# A nanobody against a Hyphomicrobiales transposase

Target sequence: MGTLRRDNPPSSDAAILLKDAARIAGRSVTWIRDHRQFGPLVPTEINGRQAITAESLYALLREKRKRPSIYLAVDNTK

Starting nanobody: EVQLVESGGGLVQAGESLRLSCAASGSLSDFTLIGWYRQPPGKQREGVAAITSAGIPRYAESVKGRFAISKANAKNTVYLQMNSLRPEDTAVYYCKVYDFYGEYWGQGTQVTVSS

Backbone model:
């Protein structure tokens, strides 16, 4: 019986609380909140608490790797 | 470094329009979000409108349908068209840029809307 259901798990839509997103991104909660309000982070909720989708956070982090800040690389002069 | 210069503020009557400009000097290629914030008299600063690096505009609920943000990439300039102004839109308006690592603010421009 070919009833294998490929439920796309919501891992790409998985929710991340603002505090956890800030820790993952290495930024402040305020940075995360502003990018949630105006993009590109996509708002969602976990049990009524403000969150963003994992997909939107990791898409933004991939953009960082494409354009690393040379000023941070220079400032790391040890 | 990025320097931001706002212009276009002033005194207008309710119902009139103003257009704010924010000219960036220096490199703006690494921004994640650029937009406008305002601080009404005696109140906390609040977000008004912003554009992501993909060019997607977003608005605070209080200004949807009245304000329009746009970006002229070739000029390194962001505009805020403010229509149907109300006295509650009175504030110092700031241009703000986020990149991934920090934020930059302009000096602010006063918008005063009299009834």
């Amino acid at each position: 019986m070919g009833t294998l259901r490929r439920d796309n798990p919501p891992s790409s839509d998985a929710a991340i609380l603002l505090k956890d997103a800030a820790r993952i991104a290495g930024r402040s909660v305020t940075w995360i909140r502003d990018h949630r309000q105006f993009g590109p982070l996509v708002p969602t909720e976990i049990n009524g608490r403000q969150a963003i989708t994992a997909e939107s956070l990791y898409a933004l982090l991939r953009e960082k790797r494409k354009r690393p800040s040379i000023y941070l690389a220079v400032d790391n002069t040890k | 470094e990025v320097q931001l210069v706002e212009s276009g503020g002033g005194l207008v009557q309710a119902g009139e329009s103003l257009r704010l400009s924010c000219a960036a000097s220096g490199s703006l290629s690494d921004f994640t979000l650029i937009g406008w914030y305002r601080q009404p008299p005696g109140k906390q600063r609040e977000g008004v409108a912003a554009i992501t690096s993909a060019g997607i505009p977003r608005y605070a609920e209080s200004v949807k349908g009245r304000f329009a943000i746009s970006k002229a990439n070739a000029k390194n300039t962001v505009y805020l068209q403010m229509n149907s102004l109300r006295p509650e839109d009175t504030a110092v308006y700031y241009c703000k840029v986020y990149d991934f690592y920090g934020e930059y603010w302009g000096q602010g421009t006063q918008v005063t809307v009299s009834s």

The site on the transposase comprises a helical patch bearing Trp31, Asp34, His35 and Phe38, a second around Glu63 and Lys64, and loop residues including Arg27 and Arg67. All structures and effects on binding here come from computation, not experiment.

Each step modifies the template, the best design so far. Substitutions are always in the binder, and target residues are identified as such. Numbering is sequential along each chain, not by an antibody scheme.

## The CDR loops and the target helices

Relative to the starting template, Asp30Glu with Tyr98Glu is predicted to bind far worse. Asp30 in CDR1 only grazes target Arg67, but Tyr98 in CDR3 lies against target Trp31, Asp34 and His35, hydrogen bonding to the aspartate. The variant has no reliable pose; a carboxylate facing target Asp34 may be repelled.

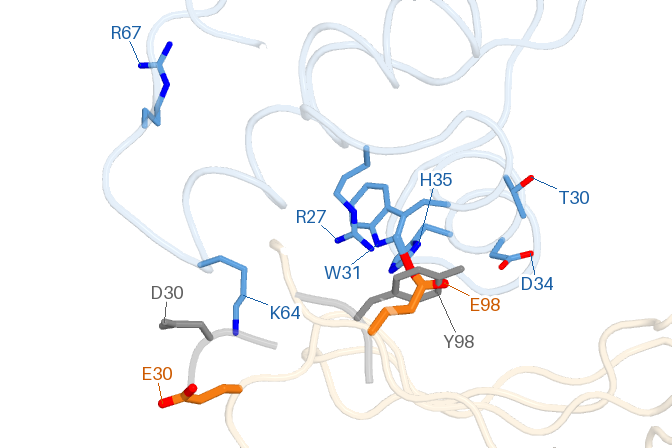
Tyr98Glu and Asp30Glu near target Trp31, Asp34, His35 and Arg67, with old side chains gray, new ones orange and target residues blue. These views use one predicted model apiece and draw its polar contacts as dashes; the discussion ignores those that don't recur across predictions.

With Phe31Ile and Thr32Ile, predicted binding drops sharply. Phe31 has no stable contact, whereas Thr32 hydrogen bonds to target His35. Isoleucine lacks the necessary hydroxyl, a possible cause, though no dependable pose emerges.

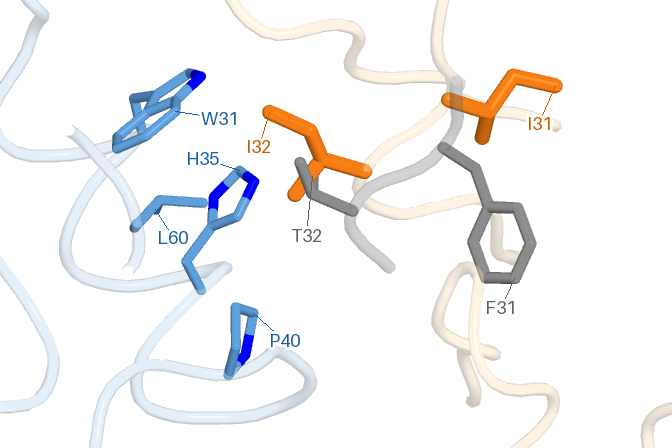
Thr32Ile and Phe31Ile near target Trp31 and His35.

After Ala50Asp and Tyr101Lys, the binder is expected to hold much more loosely. In the template, Ala50 in CDR2 touches target Phe38, and Tyr101 in CDR3 rests on target Lys64, Ser69 and Leu72. The variant cannot be placed with confidence. Acid against an aromatic ring and lysine beside lysine are both plausible liabilities.

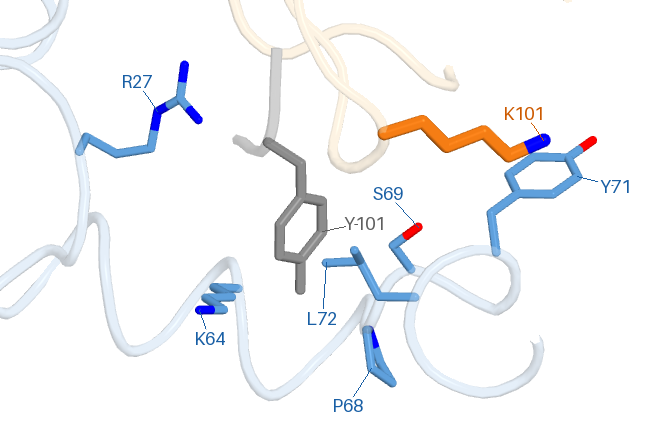
Tyr101Lys, laid onto the earlier pose, near target Lys64, Ser69 and Leu72.

The computed outcome of Phe31Trp with Tyr98Asn is improved engagement, and this variant becomes the template. Position 31 still makes no lasting contact. Asn98 gives up packing on target Asp34 but retains the hydrogen bond and the contacts with target Trp31 and His35. Framework Tyr37 now reaches target Phe38, and CDR3 Glu103 meets target Ser28 and Trp31. The smaller residue at 98 may let these surfaces settle together.

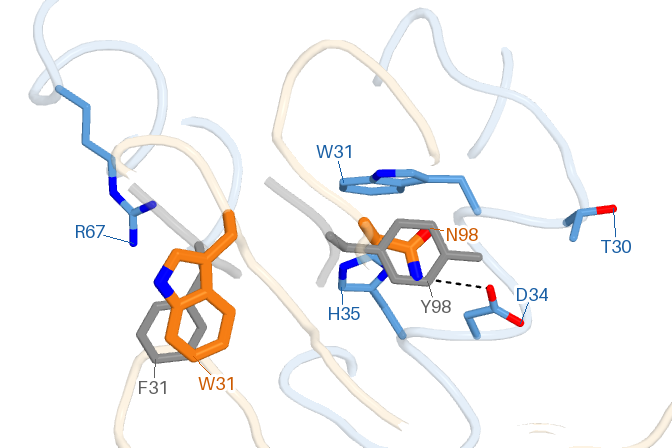
Tyr98Asn and Phe31Trp near target Trp31, Asp34 and His35.

## Arg58, CDR3 and the periphery

For Arg58Met with Phe100Tyr, modelled affinity is far lower than the template's. Methionine preserves the CDR2 contact with target Phe38. At CDR3 position 100, tyrosine keeps target Glu63 and Lys64 while exchanging target Leu60 for Arg67. These modest changes do not explain so large a loss.

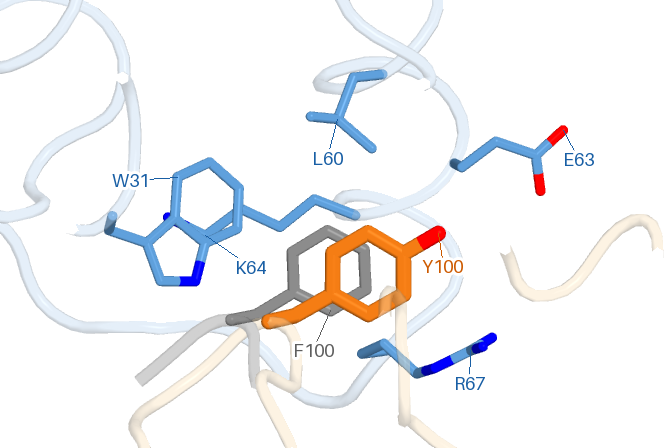
Phe100Tyr near target Leu60, Glu63, Lys64 and Arg67.

Relative to the template, Arg58Met with Asp99Met is predicted to bind about the same and is not kept. Position 58 again packs on target Phe38. Position 99 hydrogen bonds to target Trp31 through its own backbone, which methionine supplies just as aspartate does.

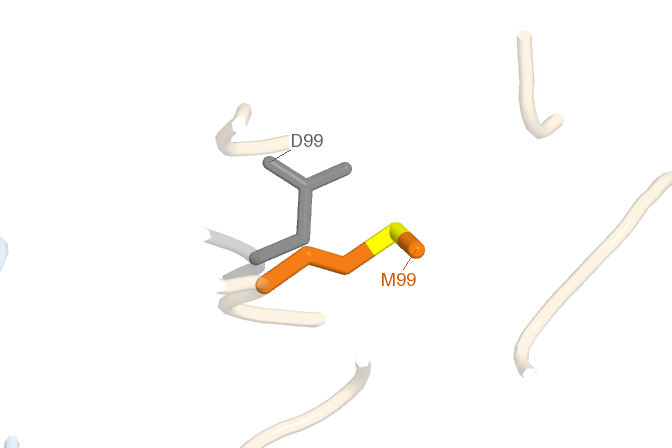
Asp99Met, with no target residue close enough to be drawn.

With Trp31Phe and Gly55Asp, computed binding goes down. Neither position holds a steady contact before or after, yet Glu103 loses target Ser28 and Trp31. The effect appears indirect, perhaps through replacing a flexible glycine in CDR2.

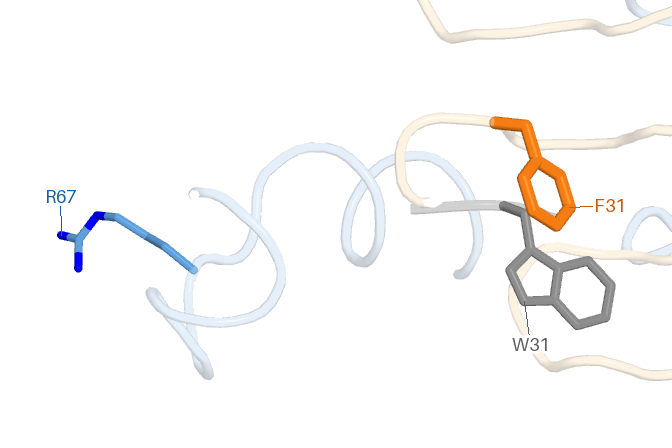
Trp31Phe near target Arg67.

After Trp31Leu and Asp99Asn, the binder is expected to bind as before, and the template stands. Leu31 stays clear of the target, and Asn99 retains the backbone bond to target Trp31. Neither former side chain seems essential.

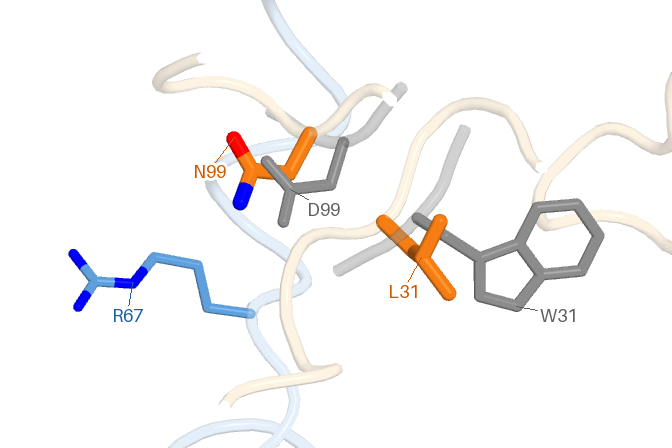
Asp99Asn and Trp31Leu, with target Arg67.

The predicted outcome of Tyr59Ile with Asn98Arg is a large loss of engagement. Tyr59 in CDR2 merely brushes target Phe38, while Asn98 sits against target Trp31 and His35 and bonds to target Asp34. No convincing pose remains. Arginine could complement that aspartate's charge but may be too long for the space.

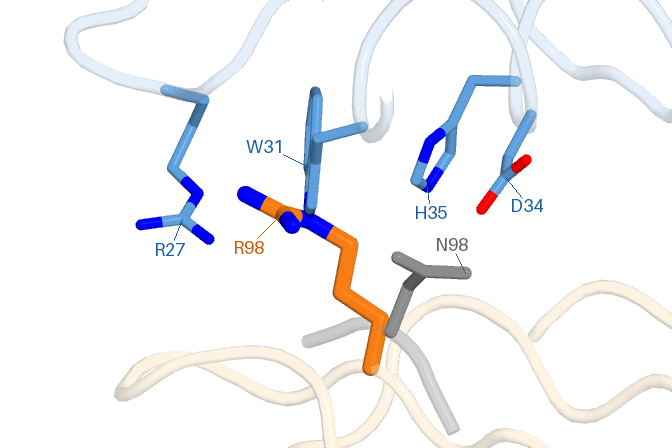
Asn98Arg, laid onto the earlier pose, near target Trp31, Asp34 and His35.

For Phe100Ser with Tyr101Leu, modelled affinity is much lower. The two rings cover target Lys64, with Phe100 also touching target Leu60 and Glu63. In the variant the pose shifts, leaving Ser100 with a backbone bond to target Arg27 and Leu101 skimming the same residue. Lost aromatic surface is a likely cause.

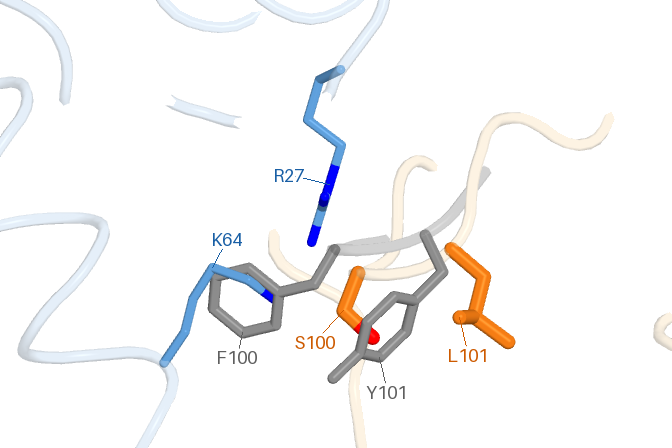
Phe100Ser and Tyr101Leu near target Arg27 and Lys64, with the old binder laid onto the new pose.

Relative to the template, Asp99Met with Phe100Tyr is predicted to bind better, and both are carried forward. Met99 keeps the backbone bond to target Trp31. Tyr100 trades target Leu60 for packing and a hydrogen bond with target Arg67. Tyr101 gains target Ser69 and a bond to the backbone of target Lys64, and the framework Gly47 backbone bonds to target Gln37, although Thr52 leaves target Gly39. Both substitutions fare differently alongside Arg58Met, so the benefit seems to depend on context.

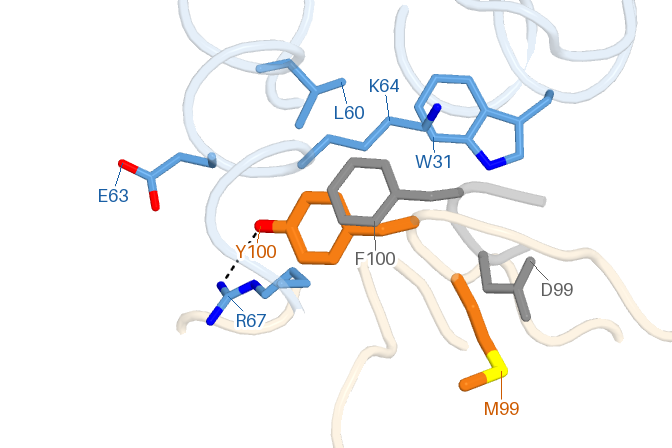
Phe100Tyr and Asp99Met near target Leu60, Glu63, Lys64 and Arg67.

## Around target Asp34 and Phe38

With Asn98Tyr and Met99Phe, predicted binding falls steeply. Tyr98 recovers its packing on target Asp34, and Phe99 keeps the backbone bond. However, Leu33 slips from target Asp34 toward Gly39, and Tyr37 stops packing on target Asp34 and Phe38. Added bulk may push these neighbours away, consistent with the earlier gain when position 98 shrinks.

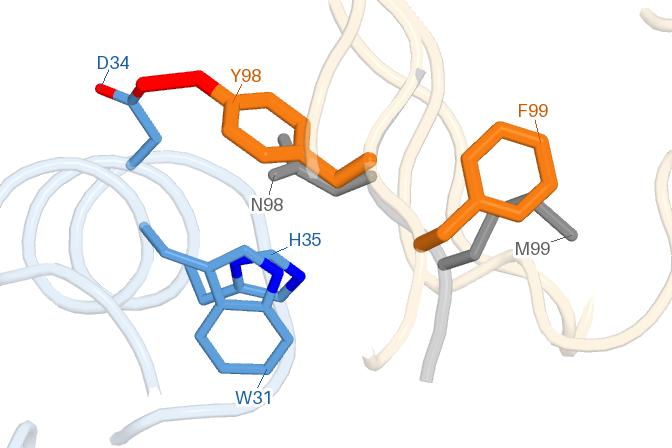
Asn98Tyr and Met99Phe near target Trp31, Asp34 and His35.

After Ala54Gly and Arg58Met, binding is expected to stay much the same, and neither is retained. CDR2 position 54 has no persistent contact, and Met58 replaces arginine against target Phe38, suggesting that this contact needs no charge.

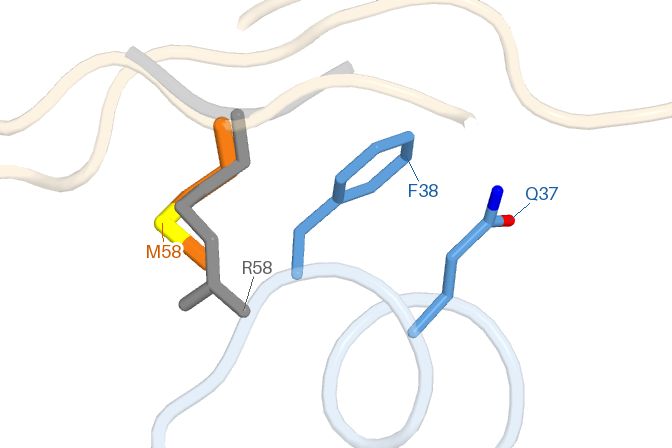
Arg58Met near target Gln37 and Phe38.

The computed outcome of Trp31Phe with Tyr59Met is an improvement, giving a new template. Position 31 remains without a stable contact, and Met59 grazes target Phe38 as tyrosine does, so the contacts leave the gain unexplained.

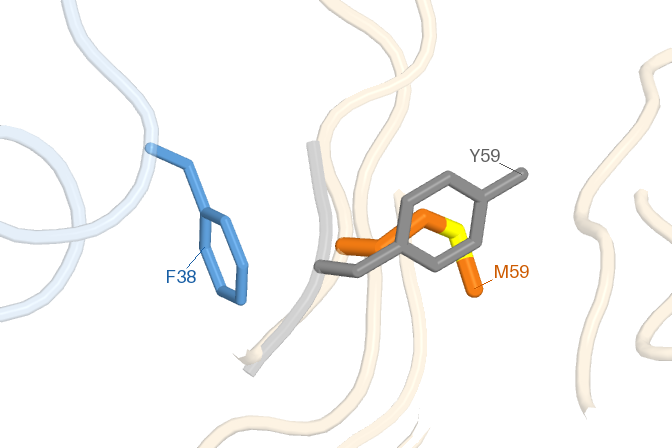
Tyr59Met near target Phe38.

## Around target Arg27, Lys64 and Arg67

For Asp30Gln with Tyr101Leu, modelled affinity is far lower. In this template Asp30 forms a salt bridge with target Arg67, which glutamine reduces to a neutral hydrogen bond. Tyr101 packs on target Lys64 and Arg67 and bonds to the lysine's backbone; leucine only brushes target Arg27 and Tyr71. Either loss could matter.

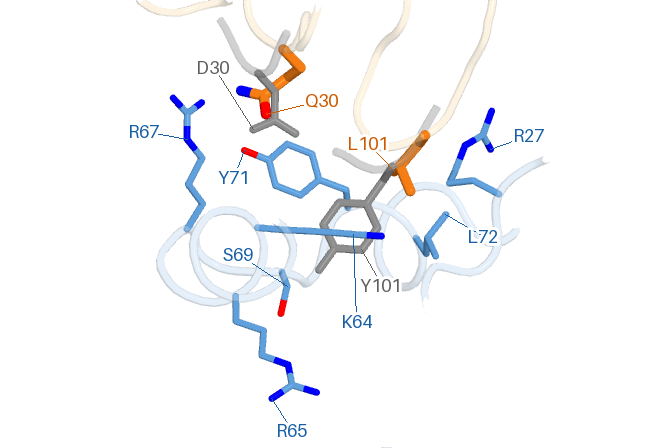
Tyr101Leu and Asp30Gln near target Arg27, Lys64, Arg67 and Tyr71.

Relative to the template, Leu33Gln with Tyr100Asp is predicted to bind far worse. Gln33 in CDR1 keeps target His35 but abandons target Asp34 and Phe38, bonding instead to the backbone of target Gly39. Asp100 keeps target Lys64 and makes a backbone bond to target Arg27, but loses target Glu63 and Arg67. Asp30 and Tyr101 also shed contacts. The new polar bonds appear to be poor compensation for lost packing.

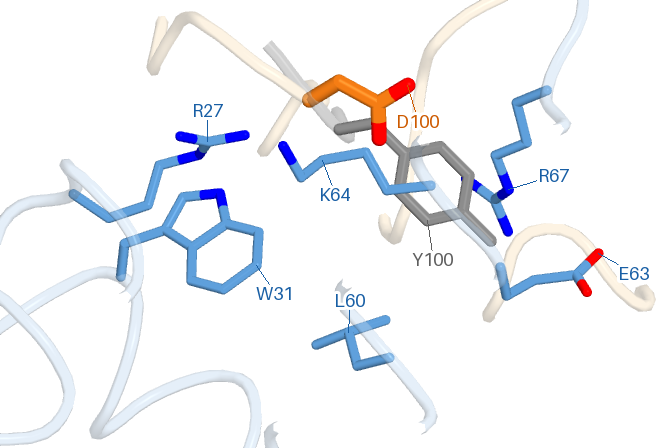
Tyr100Asp near target Arg27, Glu63, Lys64 and Arg67.

With Asp30Arg and Leu33Gln, computed binding again drops sharply. Charge reversal removes the salt bridge to target Arg67, and Arg30 bonds to the backbone of target Glu63 instead. Gln33 once more forfeits target Asp34 and Phe38, while Thr32, Tyr100 and Tyr101 lose packing. Charge repulsion and a poorer hydrophobic fit may both contribute.

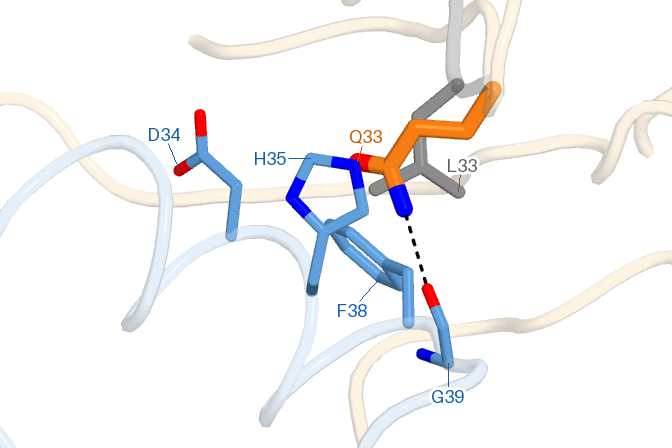
Leu33Gln near target Asp34, His35, Phe38 and Gly39.

After Arg58Lys and Glu103Gln, the binder is expected to hold more loosely. Lys58 still touches target Phe38. Gln103 retains target Ser28 and Trp31 but loses glutamate's salt bridge to target Arg27, a plausible cause. Meanwhile Tyr100 moves from target Glu63 and Arg67 toward Arg27 and Leu61, and Asp30 stops packing on target Arg67.

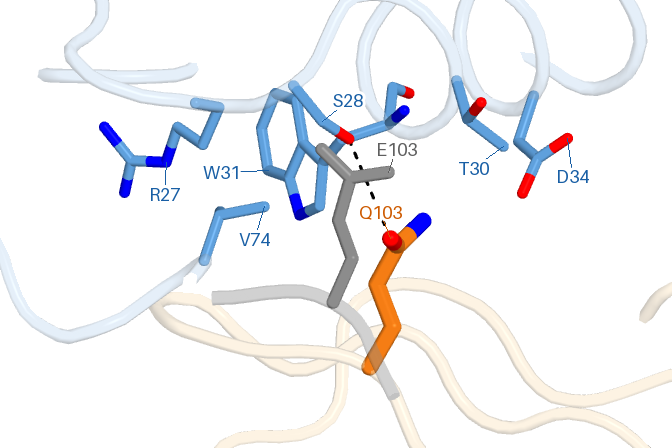
Glu103Gln near target Arg27, Ser28 and Trp31.

## The interface as a whole

The best design carries Tyr59Met, Tyr98Asn, Asp99Met and Phe100Tyr, with position 31 back to phenylalanine. Its interface is modelled with confidence, and it is predicted to bind far better than the starting nanobody.

Its sequence is: EVQLVESGGGLVQAGESLRLSCAASGSLSDFTLIGWYRQPPGKQREGVAAITSAGIPRMAESVKGRFAISKANAKNTVYLQMNSLRPEDTAVYYCKVNMYYGEYWGQGTQVTVSS

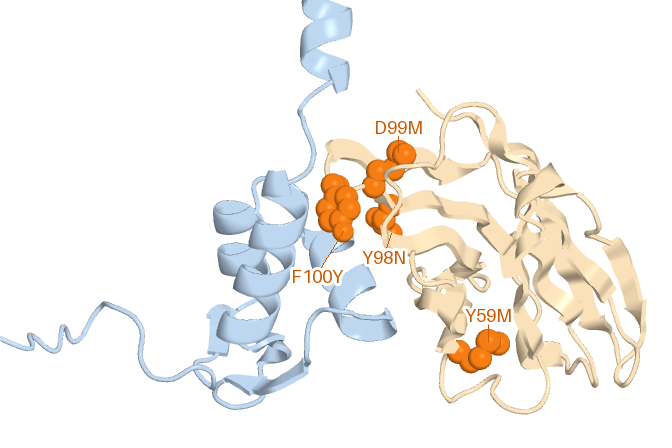
The final complex, with the target pale blue, the binder pale orange and side chains that differ from the start as orange spheres.

The predictions favor a close fit around target Asp34, with a salt bridge from Lys96 and hydrogen bonds from Tyr37 and a compact Asn98. Beside it, Thr32 offers a hydroxyl to target His35, while hydrophobic Leu33 and small Ala50 meet target Phe38. Tyrosines at 100 and 101 cover target Lys64 and Arg67, and acidic residues at 30 and 103 pair with target Arg67 and Arg27. Positions 31, 58 and 99 tolerate some variety, depending on accompanying substitutions.

Because the substitutions come in pairs, individual contributions remain inferences. On that basis, the predictions argue against bulk or charge at 98, polar replacements at 33 or 50, and removing the hydroxyl at 32, the rings at 100 and 101, or the negative charges at 30 and 103.